The target is an N-acetyltransferase from Flavobacteriaceae, or possibly one domain of that protein. The site of interest combines a helical surface with an adjoining acidic loop, and the binder is a nanobody of 125 residues.

Target sequence: MKKESNYTIKQISSVKTYIVRHPVLREGRPIEDCAFDNDDLETTLHFGLYTNNDLVGVATFLLNNNQLFSETNQYQLRGMGVLKSHQGFGFGDSLLQYGEQQIKLKDGALIWFNAREIAIGFYEKNNYQTIGDSFEIKGVGKHYVMYKKL

Starting nanobody: QVQLVESGGGSVQAGGSLRLSCAASGRTSDILIMAWFRQAPGKERENVAVILVGVPLEYYAESVKGRFTISRDNAKNTVYLQMNSLKPEDTAVYYCAARLRNIGPSTRGPGSYYWGQGTQVTVSS

Here is the predicted structure of the unmutated complex.
């Protein structure tokens, strides 16, 4: 595991997430395609992970209830990414754990998201579980709903 | 409301330069993105360059990379497009655009742009 002692995580603006969203999630597409629904709501939390003053990782948590769960105050994780040059340092784990702490402070009941099949292992290592069967998102591929009660 | 006023358009010979300016007024503190678009006769409006407010990130259409530079004067709420090595293909109406923070309670995709009136750029061979 690479050294991880030289990073900080802080809340950032929605457009600042584009520094990571674009190369990681929207490579080759117009910069405007980095915008997600609800990015600018006051309840939406964007976190950025910095090393050496460079933003290298992002995660977004938005207040959004999924009808699969009965709780109120559910948060949906979206836009998780770490720059390719900085993968393998545990930064994804750090971002996710930091976001979980912040949502607990806001009395969030659980975190859920639609995970690509290839990412399930990462989230299971962080104690997230699948619920229900896989489904297809047209143009994107096979997904599962994953969640963690807080 | 945001109002956008373009200036700096005109006629120039191929190989020349022009600098467009766009002054923003109104709800300028809510601006997240400023951009230049252009529309040539008979063509769809296309994105030329984008600058993010408070973020050191710019985007350029492939057709203008290396020739055009977008920049912003934070104190004056003004965005510029420096256009060098102009070609006849750059002839178009150039529009300044701004996207504001979408703070409503409802879900929306990318925010809508506010548009300026446009300024004509004509590049003769």
């Amino acid at each position: 595991m690479k050294k991880e002692s030289n990073y900080t995580i802080k809340q950032i603006s929605s457009v600042k997430t584009y520094i990571v969203r674009h190369p990681v999630l929207r490579e080759g597409r117009p910069i405007e395609d980095c915008a997600f629904d609800n990015d600018d709501l006051e309840t939406t939390l964007h976190f950025g992970l910095y090393t050496n003053n460079d933003l290298v990782g992002v995660a977004t948590f938005l207040l959004n209830n999924n009808q699969l769960f009965s709780e109120t105050n559910q948060y949906q994780l979206r836009g998780m990414g770490v720059l390719k040059s900085h993968q393998g340092f545990g930064f994804g784990d750090s971002l996710l754990q930091y976001g979980e702490q912040q949502i607990k402070l806001k009395d969030g009941a659980l975190i859920w998201f639609n995970a690509r099949e290839i990412a399930i292992g990462f989230y299971e290592k962080n104690n997230y579980q699948t619920i229900g069967d896989s489904f297809e998102i047209k143009g994107v591929g096979k997904h599962y709903v994953m969640y963690k009660k807080l | 409301q945001v109002q956008l006023v373009e200036s700096g358009g005109g006629s120039v010979q191929a190989g020349g330069s022009l600098r467009l300016s766009c002054a923003a007024s109104g709800r300028t503190s809510d601006i997240l993105i400023m951009a230049w678009f252009r529309q040539a006769p008979g063509k769809e409006r296309e994105n030329v360059a984008v600058i993010l407010v408070g973020v050191p990130l710019e985007y350029y259409a492939e057709s203008v990379k290396g020739r055009f530079t977008i920049s912003r004067d934070n104190a004056k709420n003004t965005v510029y497009l420096q256009m060098n090595s102009l070609k006849p293909e750059d002839t178009a109406v150039y529009y300044c655009a701004a996207r504001l923070r979408n703070i409503g309670p409802s879900t929306r995709g990318p925010g809508s742009y506010y548009w300026g009136q446009g300024t004509q750029v004509t590049v003769s061979s």

The target's helices present V15, K16, Y18, I19, I31 and E32, and its loop runs from A35 to L41. Numbering is sequential along each chain and follows no antibody scheme. Residues belong to the binder unless identified as the target's. All structures and binding outcomes here are predictions, with no experimental measurements behind them.

## Mutant 1: position 52

The mutation is L to T at position 52, in CDR2, where leucine rests against target Y18. The predicted change in binding is a decrease. Threonine meets target V15 instead, and T107 no longer packs against target N38. A shorter, more polar side chain probably covers the aromatic ring less well.

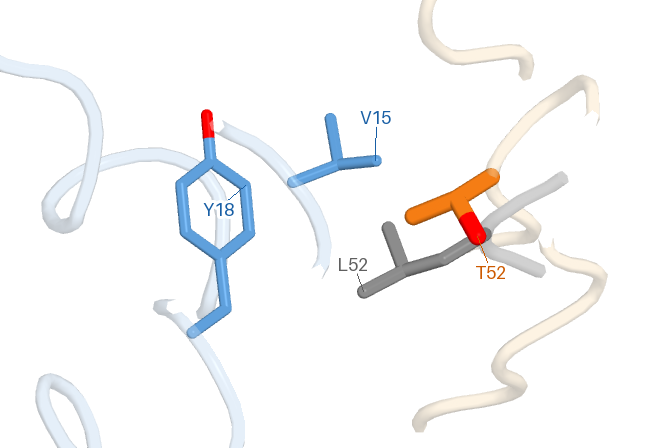
L to T at position 52, with the old side chain gray, the new one orange, and target V15 and Y18 blue. Here and below, any dashes link polar atoms that lie close in one sampled model; a bond that most other predictions lack is treated as absent in the text.

## Mutant 2: positions 104 and 109

CDR3 receives G to R at position 104 and G to A at position 109. G104 grazes target L41, while G109 makes a backbone hydrogen bond to target D37. With both mutations, the nanobody is predicted to bind better, and this becomes the working design.

R104 makes only light contact and A109 loses the hydrogen bond, but P105 settles against target L41 and S106 gains a backbone hydrogen bond to target N38. Replacing flexible glycines may steady CDR3, although neither mutation can be credited separately.

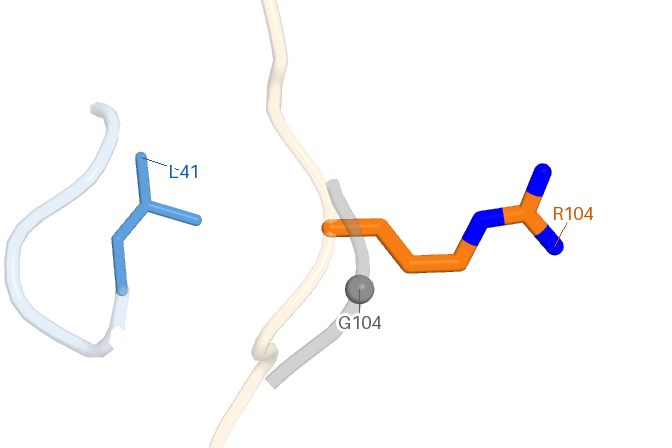
G to R at position 104, with target L41.

## Mutant 3: position 103

I to T at position 103 replaces a side chain that only brushes target D40 and L41. So edited, the binder is expected to bind about as strongly, and isoleucine stays. Threonine makes the same faint contacts, suggesting that little depends on hydrophobicity here.

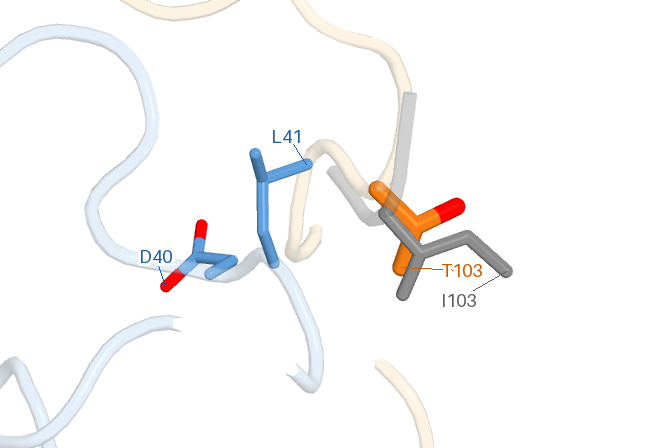
I to T at position 103, with target D40 and L41.

## Mutant 4: position 105

P to Y at position 105 alters a residue lying against target L41. The computed change in binding is negligible, so proline remains. Tyrosine reaches both N38 and L41 of the target, but the broader contact brings no evident benefit.

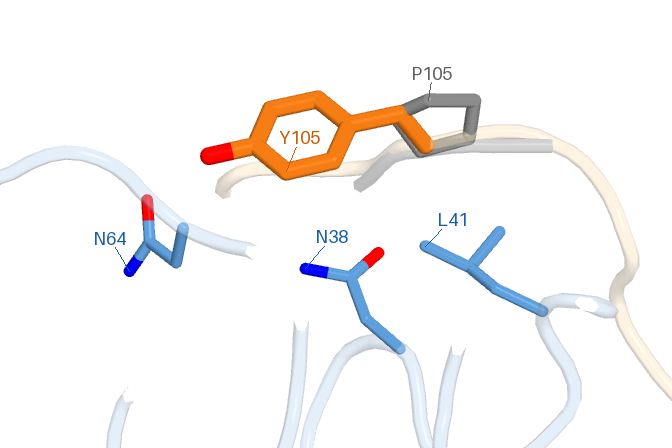
P to Y at position 105, with target N38, L41 and N64.

## Mutant 5: position 106

S to G at position 106 removes the side chain from a residue with a backbone hydrogen bond to target N38. The mutant is predicted to bind about equally well and is not adopted. The bond survives, which suggests that the hydroxyl is dispensable. Y59 gains contact with target H22, while P110 loses its packing against target A35.

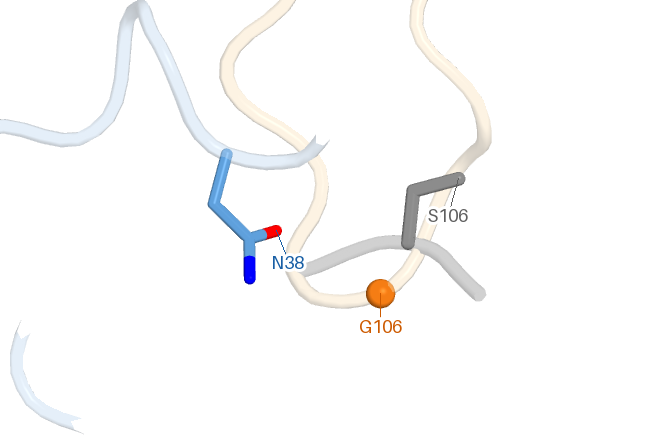
S to G at position 106, with target N38.

## Mutant 6: position 110

P to D at position 110 puts a charge where proline leans on target A35 and F36. Modelled binding is about as strong as before, and the working design is unchanged. Aspartate finds no steady partner, so the proline's contacts probably contribute little.

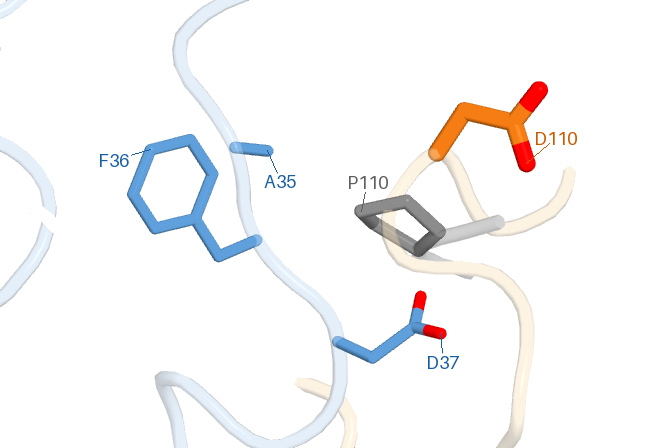
P to D at position 110, with target A35, F36 and D37.

## Mutant 7: positions 99 and 110

R to Y at position 99 accompanies P to N at position 110. R99 skims target Y18 and A35, and P110 sits against target A35 and F36. The predicted effect on binding is essentially none, and neither mutation is kept.

Y99 packs against target E32 and A35, whereas N110 makes only slight contact. I33 also meets target E32, and R101 gains a salt bridge to target D40 as N102 loses its backbone hydrogen bond there. Gains and losses may cancel.

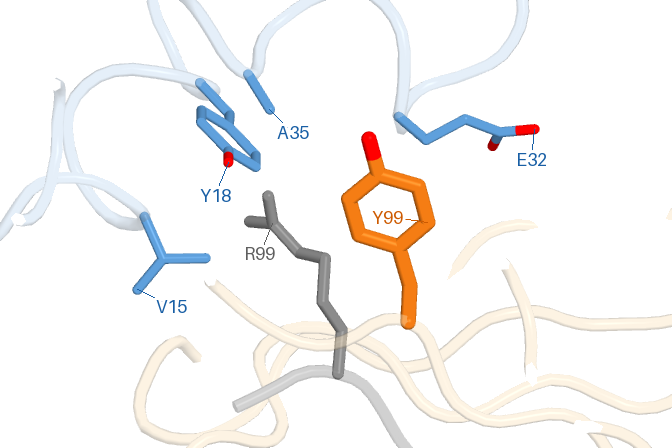
R to Y at position 99, with target V15, Y18, E32 and A35.

## Mutant 8: position 33

I to L at position 33, in CDR1, reshapes a side chain that scarcely reaches target Y18. If this mutation is made, the nanobody is predicted to bind far worse. No reliable bound arrangement emerges, and the original contact does not explain the loss. Isoleucine's branching near the backbone may help support the binding loops.

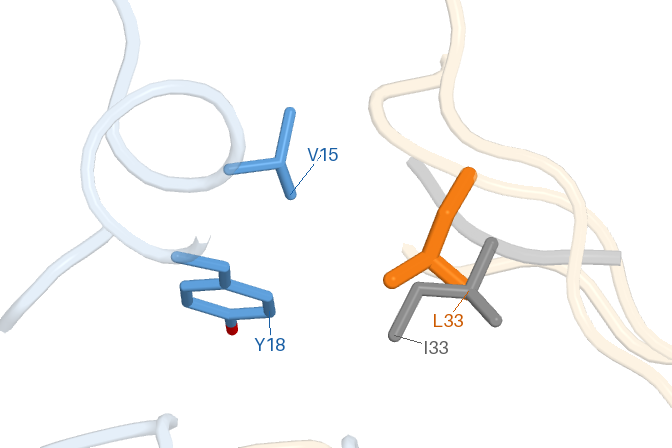
I to L at position 33, with target V15 and Y18.

## Mutant 9: positions 106 and 107

S to G at position 106 is paired with T to A at position 107. S106 has its backbone hydrogen bond to target N38, and T107 grazes target D37. The edited binder is expected to bind more strongly, and both mutations are carried forward.

G106 keeps the bond, and A107 lightly touches target D37 and N38. A109 now nestles against target A35 and F36, while P110 loses its packing with the former. Since the glycine alone is neutral, the alanine at 107 appears responsible, by itself or together with G106, perhaps by letting CDR3 sit closer.

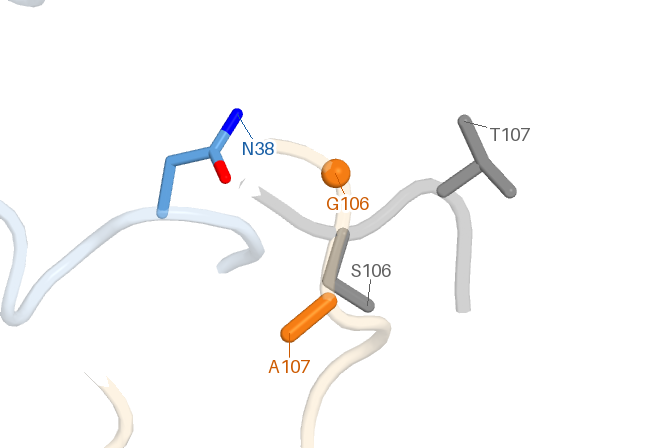
S to G at position 106 and T to A at position 107, with target N38.

## Mutant 10: positions 32 and 33

CDR1 receives L to Y at position 32 and I to Y at position 33. L32 rests on target V15, and I33 brushes target V15 and Y18. The computed result is a decrease in binding.

Y32 still meets target V15, Y33 hydrogen-bonds to target E32, and L57 gains contact with target Y18. However, V55 loses its packing against target I19, and R99 loses a hydrogen bond to target Y18. The added bulk of either ring may displace neighbouring loops.

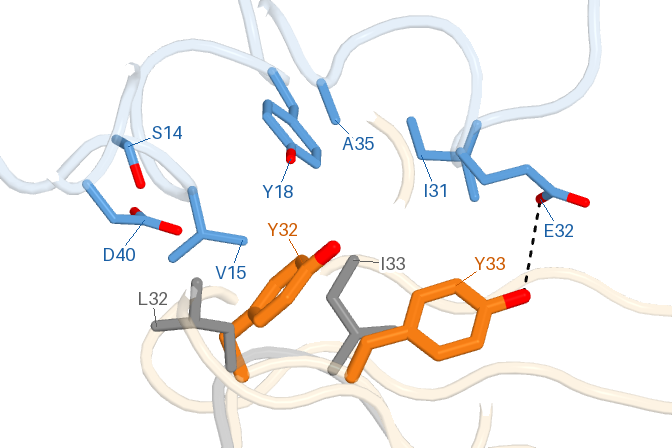
L to Y at position 32 and I to Y at position 33, with target residues including V15, Y18 and E32.

## Mutant 11: position 103

I to T at position 103 returns in the updated working design, where isoleucine still skims target D40 and L41. The nanobody is predicted to bind about equally well, so the mutation is left out. Threonine's contacts are again marginal, consistent with a tolerant position.

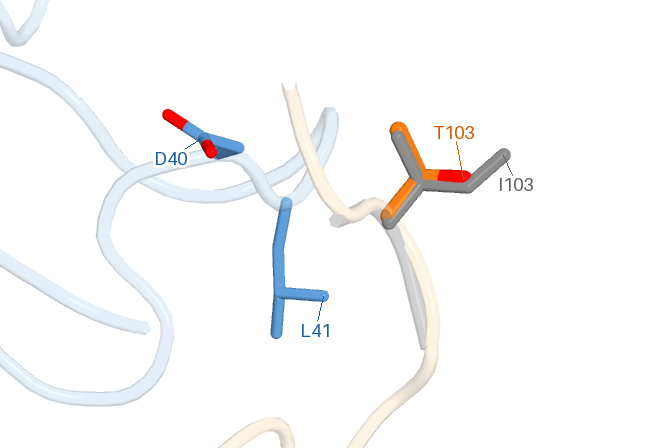
I to T at position 103, beside target D40 and L41.

## Mutant 12: position 107

A to H at position 107 enlarges a residue in light contact with target D37 and N38. With this mutation, the binder is expected to bind less strongly. Histidine has the same faint contacts, so these offer no explanation. A preference for a small residue would fit alanine's advantage over both histidine and threonine.

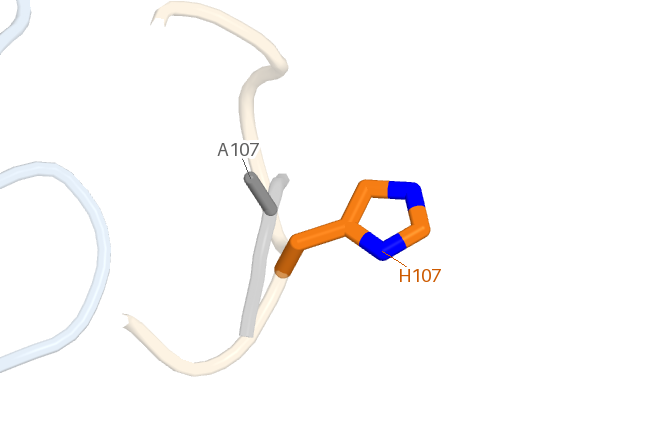
A to H at position 107, with no target residue near enough to be drawn.

## Mutant 13: position 57

L to V at position 57 shortens a CDR2 side chain lying against target I19. The predicted change in binding is an increase, and valine joins the working design. It has no persistent target contact, so the contacts do not account for the gain. Valine's preference for extended backbone may help organize CDR2.

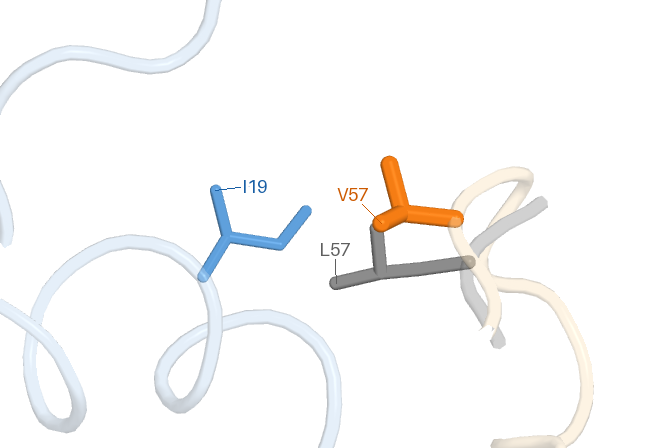
L to V at position 57, with target I19.

## Mutant 14: position 52

L to R at position 52 replaces the leucine that now covers target V15 and Y18. If this mutation is made, predicted binding is far worse. The nanobody can no longer be placed with confidence, plausibly because a long, charged side chain is costly to bury here. Both arginine and threonine point to a need for nonpolar packing.

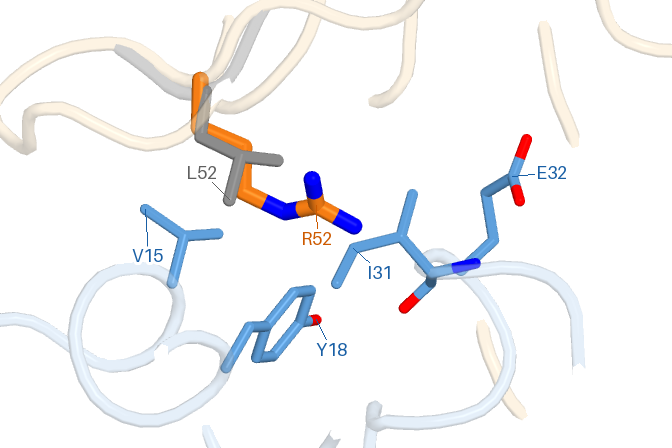
L to R at position 52, laid onto the earlier design's pose, with target V15, Y18, I31 and E32.

## Mutant 15: positions 59 and 105

Y to A at position 59 comes with P to Q at position 105. Y59 leans on target I31, and P105 on target L41. This mutant is expected to bind less strongly. Both contacts fade, although R99 gains a salt bridge to target D40. Lost hydrophobic packing is the likely cause, but each mutation's share is unknown.

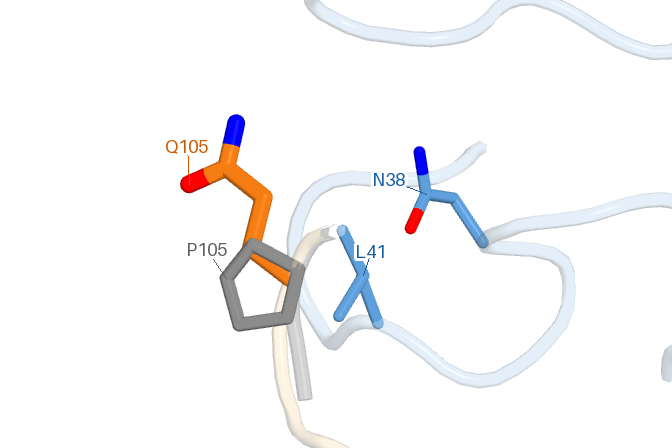
P to Q at position 105, with target N38 and L41.

## Mutant 16: position 101

R to D at position 101 reverses the charge of a residue that lies along target D40 and hydrogen-bonds to its backbone. The computed effect is a large decrease in binding. No dependable model of the complex results, probably because aspartate is repelled by the target's acidic loop.

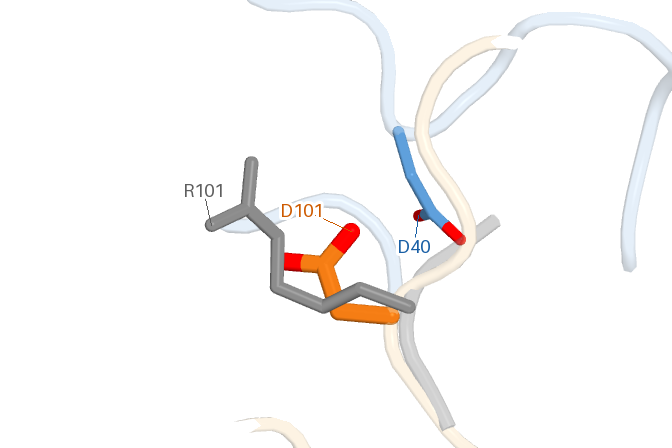
R to D at position 101, laid onto the earlier design's pose, with target D40.

## Mutant 17: positions 101 and 103

R to K at position 101 is combined with I to T at position 103. R101 engages target D40, and I103 grazes target D40 and L41. The mutant is predicted to bind about equally well and is not retained. Lysine keeps the packing without the hydrogen bond, while threonine stays peripheral. A long, positive side chain seems to suffice at 101.

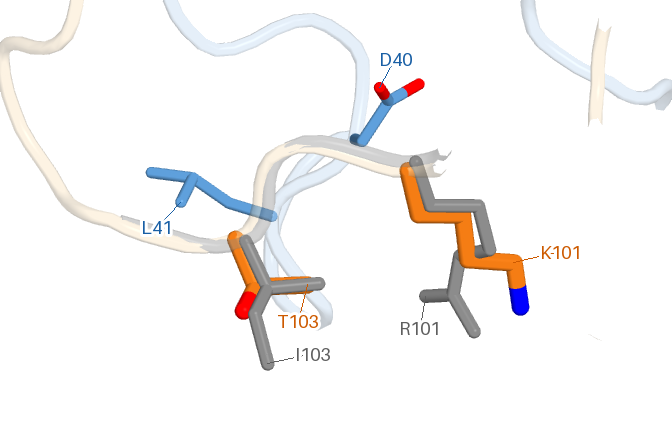
R to K at position 101 and I to T at position 103, with target D40 and L41.

## Mutant 18: position 99

R to K at position 99 changes a residue that just reaches target E32 and A35. So edited, the nanobody is expected to bind more strongly, and lysine is kept.

K99 itself only brushes target E32. Elsewhere, A107 gains a backbone-to-backbone hydrogen bond with target N38, A109 shifts from target A35 and F36 to target D40, and L32 loses its packing against target V15. The benefit is probably indirect, through a resettling of CDR3.

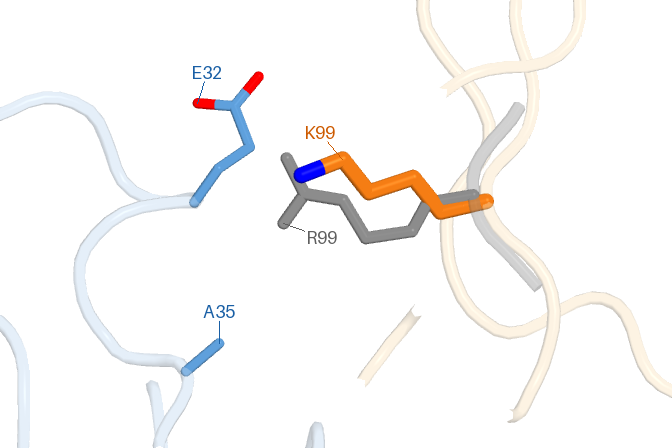
R to K at position 99, with target E32 and A35.

## What the target asks of a binder

The best design overall is mutant 18: QVQLVESGGGSVQAGGSLRLSCAASGRTSDILIMAWFRQAPGKERENVAVILVGVPVEYYAESVKGRFTISRDNAKNTVYLQMNSLKPEDTAVYYCAAKLRNIRPGARAPGSYYWGQGTQVTVSS

It differs from the start by V57, K99, R104, G106, A107 and A109. It is predicted to bind far better than the starting nanobody, with a confidently modelled interface.

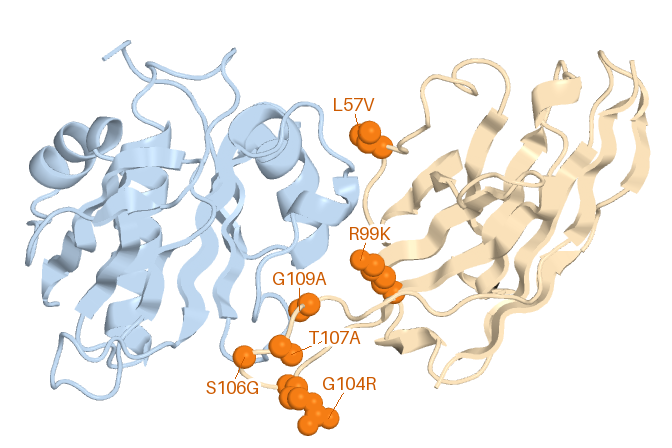
The whole final complex, with the target pale blue, the binder pale orange, and side chains that differ from the start as orange spheres.

On the helices, the predictions favor nonpolar and aromatic side chains. L52 covers target V15 and Y18, V55 meets target V15, K16 and I19, and V50 and Y59 rest against target I31. Y113 adds packing and a hydrogen bond to target E32. Of these positions, only 52 is tested alone.

Along the acidic loop, they favor arginine or lysine at 101 beside target D40, and proline or tyrosine at 105 against target L41. Backbone hydrogen bonds link N102 to target D40 and the small G106 and A107 to target N38, while A109 fits against target D39 and D40. Valine at 57 and lysine at 99 are preferred despite little direct contact.

The predictions argue against polar or charged residues at 52, negative charge at 101, bulk at 107, paired tyrosines at 32 and 33, and giving up the packing at 59 and 105 together. They also favor leaving I33 in place, since even leucine is poorly tolerated there.